Side-chain changes in an antibody Fv directed at a Vibrio STAS domain

The site on this STAS domain-containing protein from Vibrio poses a mixed chemical problem. Its helices display alanines and leucines among polar and acidic residues, while its loops expose charged side chains and backbone groups. A binder has to cover the nonpolar surface and still supply partners for the polar groups that it takes out of water.

Target sequence: MDCLLPESLDISTVLDTTTQYQHWLTQASTLHINASEVVRVDAAGIQALTALFLTAKRNQIEVQLINPTNLLLEGISTLGLKEQFEKSNSVGE

Starting Fv: VH: EVQLVQSGAEVKKPGESLKISCKGSGYNFEYYLIGWVRQMPGKGLEWMGIIAPLVGIARYSPSFQGQVTISADKSITTAYLQWSSLKASDTAMYYCARIYHGDPGEFDLLWGQGTLVTVSS VL: DIVMTQTPLSSPVTLGQPASISCRSSQSLLNSQGNSLLSWLQQRPGQPPRLLIYEASKRASGVPDRFSGSGAGTDFTLKISRVEAEDVGVYYCMQHLSLKMTFGGGTKVEIK

Here is the predicted structure of the unmutated complex.
């Protein structure tokens, strides 16, 4: 299932995106989270996205971050959350 | 309005455990990082680590890894710094800080008032 | 680790005169957007730190315009155009490019 993230992943959008993430988790056993349009992030948005990935992995849903912008990758790294977006070989620890 | 309130000063003996707190109010606590900073008497500032309260993930500065535990309870909007066995060298002022990382390059810090920890025999 | 080096260690200044503090990082602090992730903090005696400058040159809310930051990459400067009595304290640079955030050693500003 291809899931497009909005342009902003921040405190102004986090309630709406969290609702959308909960919906996606009910729709498929594989989620391709397309981050190609993400151009604004903050700690709230990145934590919410991390929670999507943790929840998916806990529920045996395959999840992959697709086409992330450099801004999003830097934000994830700055918060120390990079491992949570790596492929399944780091899950389970 | 928006503030971090830390627990009061502590006088402890070596080998005792301690858990100090940092309560955030006036904002959505779980959406911002909380960091802990040590300032030894007469010395500069040192980052100890950070926690992402929404996901409960803490990351530590290398010199503090394994020395302390950073945690948060988002239901009561509180972050914690904890020692299992205090040393005299843990005598310092400890600050919590709310960290805002925005984009592109937006940054803010909101500081607690500090908690003085004195460890002496 | 990114090492932050401040000079001078102490800056005694006559009231109303300028002060200048330097900070050098061991590696570039530029993110992919070209922003320098360097901040300046002020710690007045007996108080917690306070954010003065972020992104090398942007003043935080409520910071007087006599404080200015400049520089990019590895070399940064904090200037106080006219030192006032309330400016006494220790000033720190800080990098937040990576999870391993680090401070400079501090510069004490005092009135002579």

All structures and outcomes here come from computational prediction, and none is measured. Binder residues carry the prefix H: or L: for the heavy or light chain and are numbered sequentially along each chain. Residues without a prefix belong to the target.

The first variant has asparagine in place of H:Ala52, a CDR-H2 residue that rests against Gln47. It is strongly disfavored by the calculation. No reliable binding arrangement emerges, so the cause can only be inferred: the space that holds a methyl group may be too tight for a larger, polar amide.

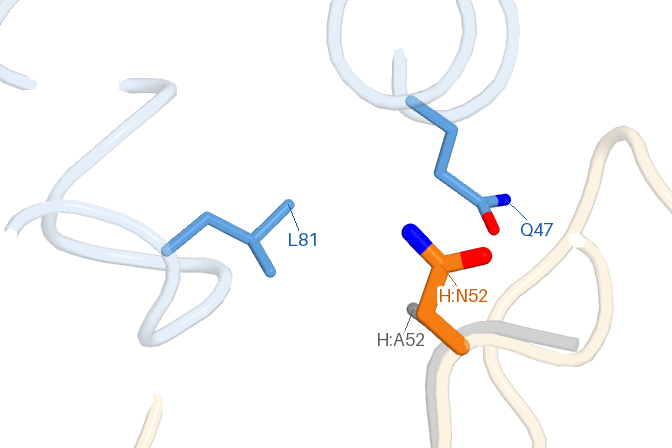
Asparagine (orange) in place of H:Ala52 (gray), overlaid on the earlier design's pose, with target Gln47 and Leu81 in blue. These views use one predicted model apiece and draw its polar contacts as dashes; the text counts only contacts that most of the models share.

Aspartate in place of H:Leu33 changes a CDR-H1 side chain that contacts Leu79. This variant comes out far behind the starting design in the prediction, and its position on the target is uncertain. The likely cost is the loss of a leucine-to-leucine contact, together with the burial of a charge against nonpolar surface.

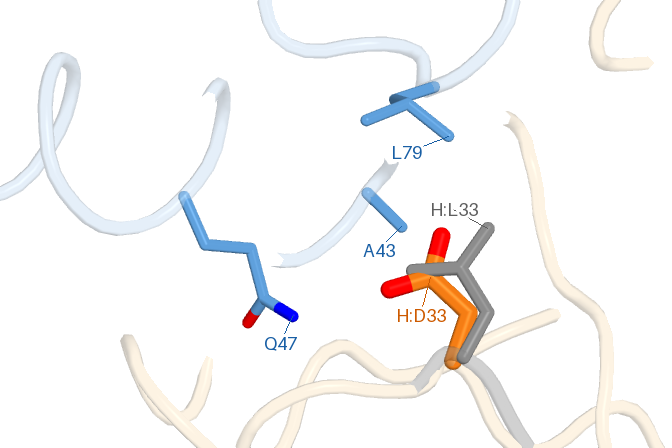
Aspartate in place of H:Leu33, overlaid on the earlier pose, with target Ala43, Gln47 and Leu79.

In CDR-H2, tyrosine in place of H:Val55 alters a residue that lies against Thr50, Ala51 and Leu54. The modelled interaction gets much weaker, and the complex is no longer well defined. Valine probably fits closely against this helix, leaving too little room for an aromatic ring.

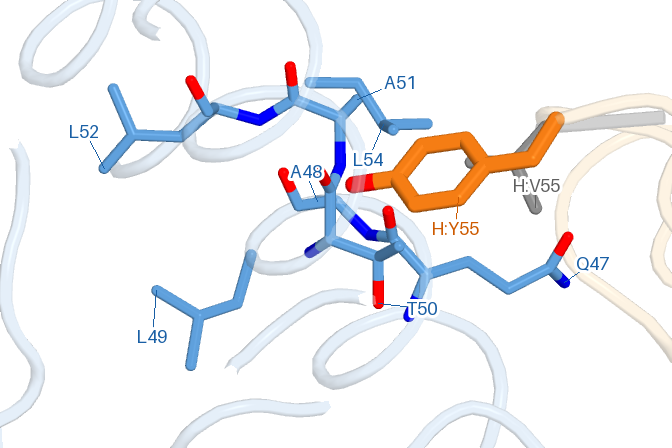
Tyrosine in place of H:Val55, overlaid on the earlier pose, with target Gln47, Thr50, Ala51 and Leu54 among the residues drawn.

Glutamine in place of H:Ala52 returns to the contact with Gln47. The change is computed to be highly unfavorable, and the starting design remains the best so far. No trustworthy contacts can be read, but the similar results for both amides suggest that this position needs a small or nonpolar side chain.

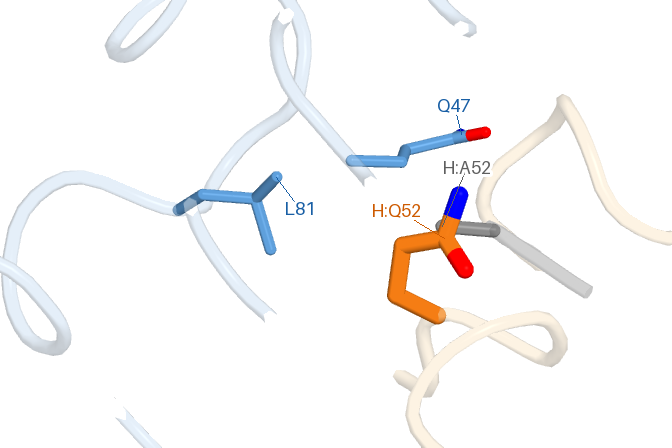
Glutamine in place of H:Ala52, with target Gln47 and Leu81.

The next variant has histidine in place of H:Tyr32, which only grazes Ile11 and Gln47 from CDR-H1. It comes out about level in the prediction and is not kept. The histidine stays in marginal contact with Gln47. Elsewhere, H:Tyr31 gains a backbone hydrogen bond to Gln47 and L:Leu99 meets Leu79, while H:Tyr100 loses contact with Asp42 and H:Asp103 with Leu71. These small shifts may offset one another.

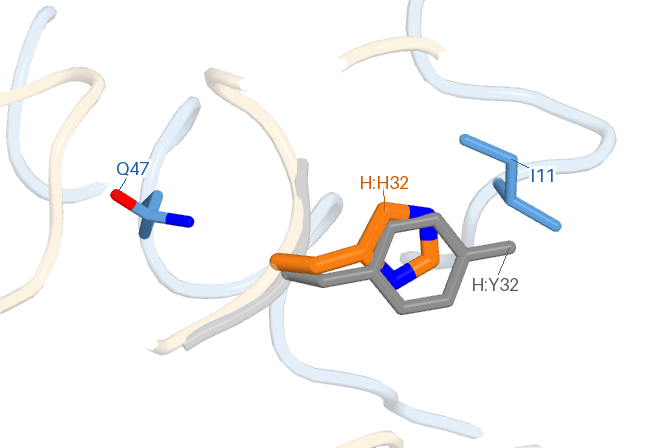
Histidine in place of H:Tyr32, with target Ile11 and Gln47.

Serine in place of H:Asp103 changes a CDR-H3 residue that touches Val41 and Leu71 and hydrogen-bonds to the Val41 backbone through both its main chain and its side chain. The change is favored by the calculation, and this variant becomes the best design so far. Serine makes the same contacts, so they do not explain the gain. One possibility is that a neutral hydroxyl serves the same role while being easier to remove from water than a carboxylate.

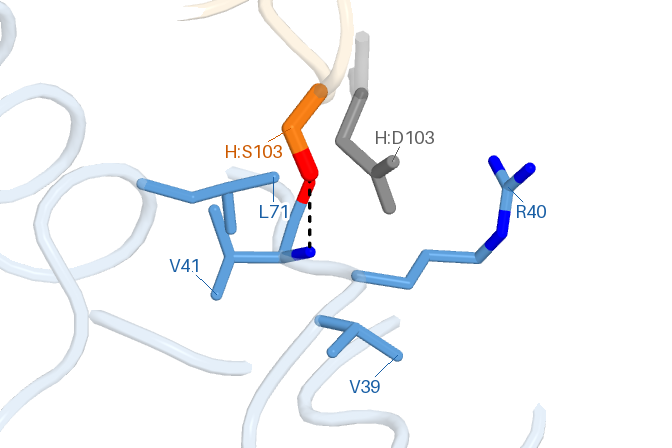
Serine in place of H:Asp103, with target Val39, Arg40, Val41 and Leu71.

With H:Ser103 carried forward, phenylalanine in place of L:Met101 alters a CDR-L3 position that has no consistent contact with the target. The modelled interaction is essentially unchanged, and methionine stays. The ring makes no lasting contact either, which probably accounts for the indifference.

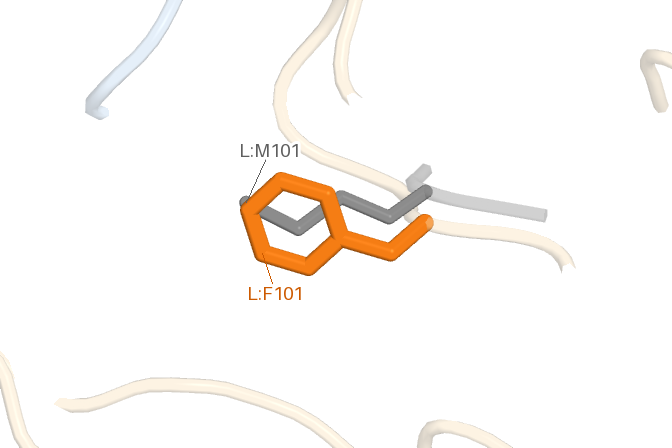
Phenylalanine in place of L:Met101, with no target residue near enough to be drawn.

Leucine in place of H:Pro53 changes a CDR-H2 residue that lightly brushes Gln47. The result is computed to be neutral, and proline is retained. The leucine backbone hydrogen-bonds to Gln47, plausibly because it has the amide hydrogen that proline lacks. However, H:Glu30 loses its own bond to Gln47, and packing lapses between H:Arg59 and Gly80 and between L:Gln33 and Leu71, so the gain may simply be cancelled.

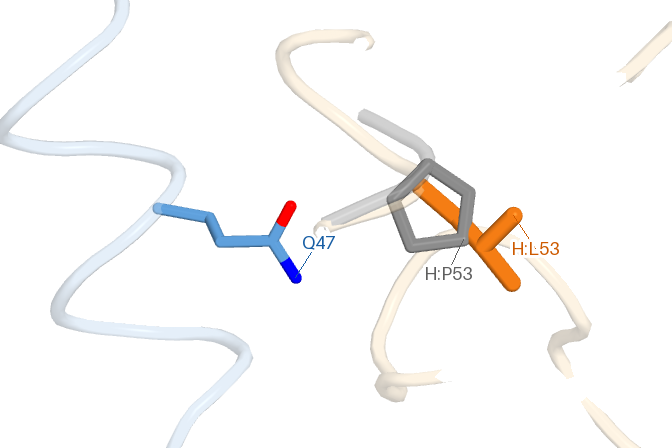
Leucine in place of H:Pro53, with target Gln47.

One residue along, aspartate in place of H:Leu54 affects a position that lies against Gln47 and Ala48 and bonds to Gln47 through its backbone. This variant falls far behind the best design so far in the prediction and is set aside. It cannot be placed reliably on the target. A carboxylate is presumably a poor cover for the largely nonpolar helix surface that leucine shields.

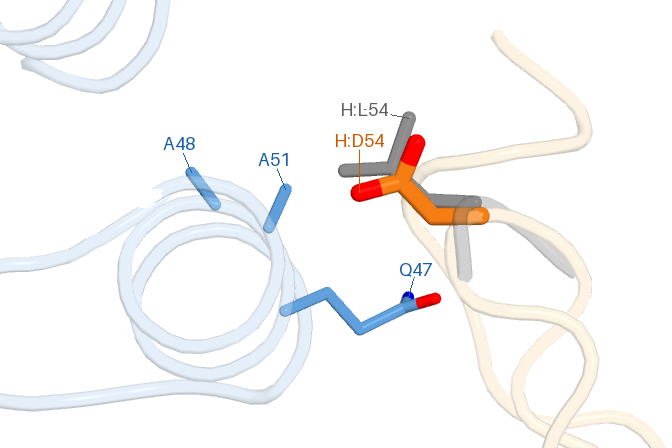
Aspartate in place of H:Leu54, overlaid on the earlier pose, with target Gln47, Ala48 and Ala51.

Serine in place of H:Glu30 changes a CDR-H1 residue whose backbone hydrogen-bonds to Gln47. The calculation shows no real preference, so glutamate stays. Serine keeps the same bond, as might be expected of a contact that does not use the side chain.

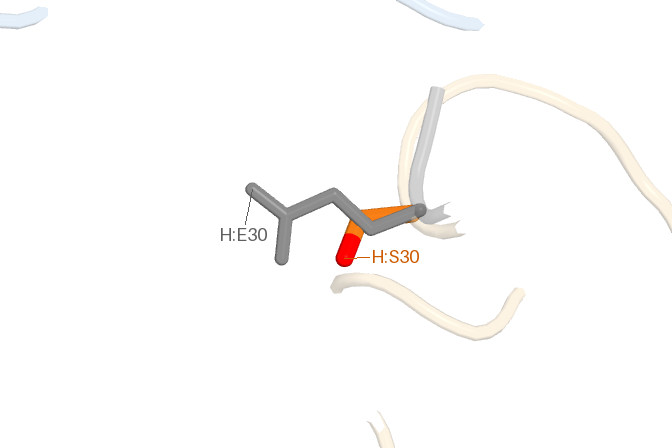
Serine in place of H:Glu30, with no target residue close enough to show.

In CDR-L3, proline in place of L:Lys100 alters a residue with no persistent target contact. The modelled interaction gets much stronger, making this the best design so far. Proline also stays out of steady contact. H:Pro104 now meets Arg40, while H:Ser103 loses its side-chain bond to Val41 and L:Leu99 leaves Gly80. These shifts do not account for so large an effect. Proline may stiffen the loop in a useful shape, or removal of the lysine charge may help.

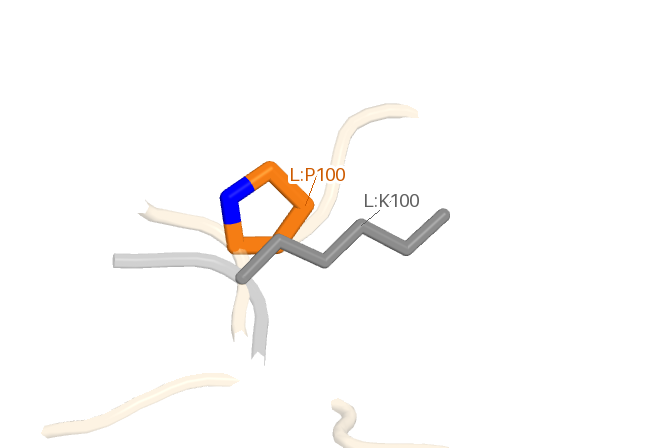
Proline in place of L:Lys100, with no target residue within drawing range.

On the design carrying H:Ser103 and L:Pro100, aspartate in place of L:Leu99 changes a side chain that now rests on Thr78. It is disfavored by the calculation, and leucine is kept. Aspartate only skims Ser77 and Thr78, although L:Leu97 gains a backbone hydrogen bond to Thr78. That bond apparently does not make up for the lost nonpolar packing.

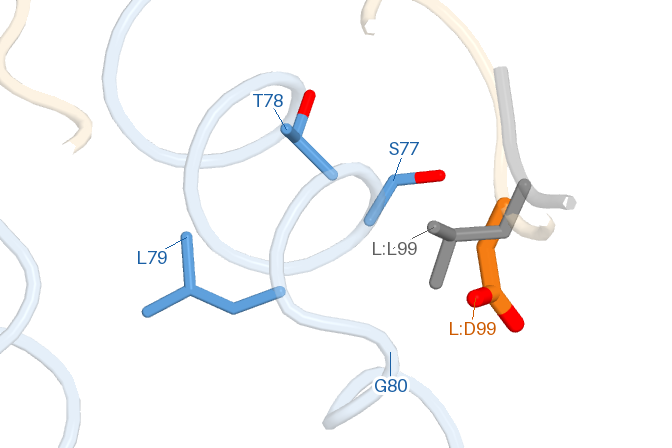
Aspartate in place of L:Leu99, with target Ser77, Thr78, Leu79 and Gly80.

Tyrosine in place of H:Pro104 alters the CDR-H3 residue that touches Arg40. The change is computed to be favorable and is carried forward in the best design so far. Tyrosine keeps the Arg40 contact, reaches Leu71 and hydrogen-bonds to the Val39 backbone. In addition, H:Ser103 regains its side-chain bond and packing with Val41, and the H:Tyr32 backbone bonds to Gln47. The benefit probably comes from a ring that covers more surface while its hydroxyl satisfies an exposed backbone group.

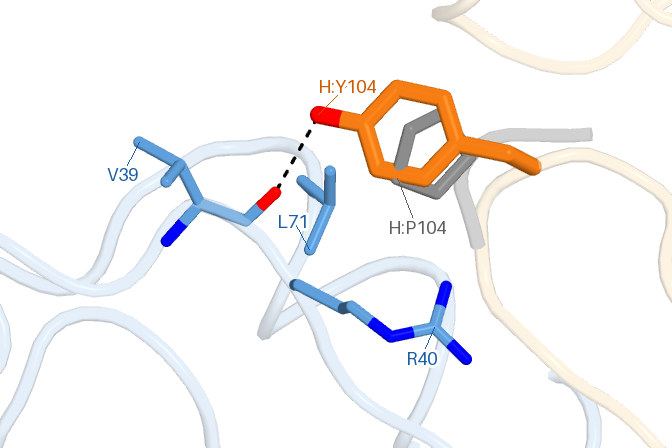
Tyrosine in place of H:Pro104, with target Val39, Arg40 and Leu71.

Histidine in place of H:Pro53 revisits the residue at the fringe of Gln47. The variant comes out neither ahead nor behind in the prediction and is not adopted. Like leucine, histidine forms a backbone hydrogen bond to Gln47, but H:Tyr31 loses its main-chain bond with Ala44 and H:Leu54 loses contact with Ala48. Replacing this proline again seems to trade one contact for others.

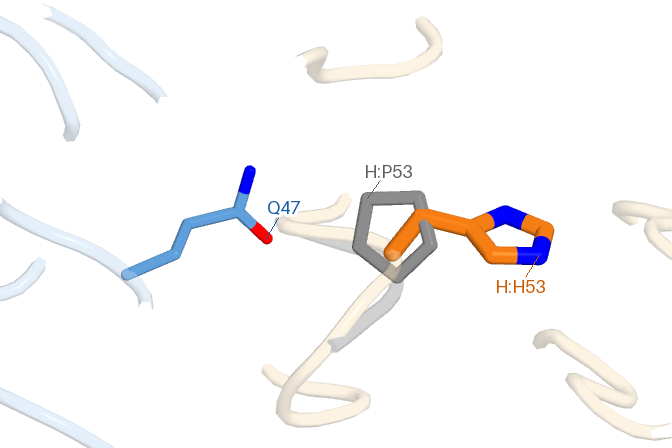
Histidine in place of H:Pro53, with target Gln47.

Glutamine in place of H:Glu30 removes the charge from a residue that bonds to Gln47 through its backbone. The computed effect is negligible, and glutamate is retained. The bond persists, while H:Tyr32 loses its bond to Gln47, H:Tyr100 its contact with Ile11, and H:His101 its contact with Leu79. Together with the serine result, this suggests that the side chain here matters little.

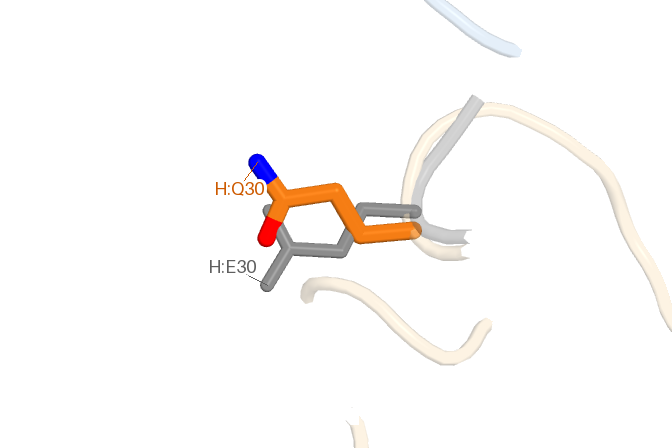
Glutamine in place of H:Glu30, with no target residue near enough to appear.

The best design overall combines serine in place of H:Asp103, proline in place of L:Lys100 and tyrosine in place of H:Pro104. It comes out far ahead of the starting design in the prediction, and its interface is modelled with confidence.

Final Fv: VH: EVQLVQSGAEVKKPGESLKISCKGSGYNFEYYLIGWVRQMPGKGLEWMGIIAPLVGIARYSPSFQGQVTISADKSITTAYLQWSSLKASDTAMYYCARIYHGSYGEFDLLWGQGTLVTVSS VL: DIVMTQTPLSSPVTLGQPASISCRSSQSLLNSQGNSLLSWLQQRPGQPPRLLIYEASKRASGVPDRFSGSGAGTDFTLKISRVEAEDVGVYYCMQHLSLPMTFGGGTKVEIK

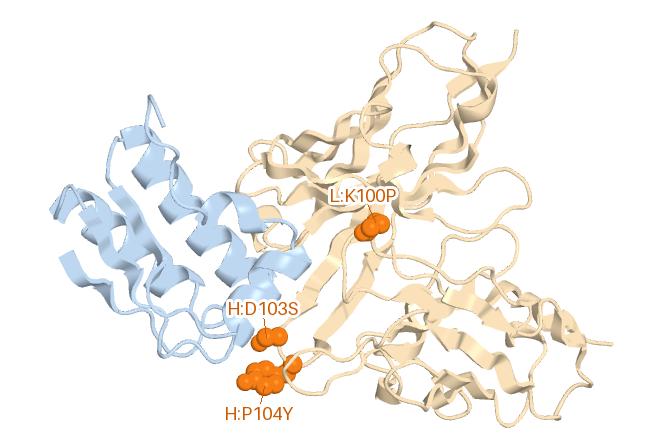
The final complex, with the target in pale blue, the binder in pale orange and the side chains that differ from the start as orange spheres.

Against this target, the predictions favor compact nonpolar side chains over the helices: H:Leu33 on Gln47 and Leu79, a small H:Ala52 beside Gln47 and Leu81, H:Leu54 and H:Val55 along the stretch from Gln47 to Leu54, and L:Leu99 on Thr78. At the loop from Val39 to Val41, they favor neutral hydrogen-bonding residues, a small one at H:Ser103 and an aromatic one at H:Tyr104. They also strongly favor L:Pro100, whose effect appears to be indirect.

The modelled interface further includes H:Tyr31 on Ile11, Val14 and Ala44, H:Ile57 on Leu81 and Gln84, H:Tyr100 at Asp42, H:His101 on Thr78 and Leu79, and L:Ser32 bonded to Glu74. Salt bridges join H:Arg59 to Glu83 and H:Glu106 to Arg40. None of these positions is varied here, so their preferences remain open. The changes tried at H:Glu30, H:Tyr32, H:Pro53 and L:Met101, whose side chains have little contact with the target, make little computed difference. What the predictions argue against is aspartate in place of the contacting leucines, a larger amide at H:Ala52, and a bulky ring at H:Val55.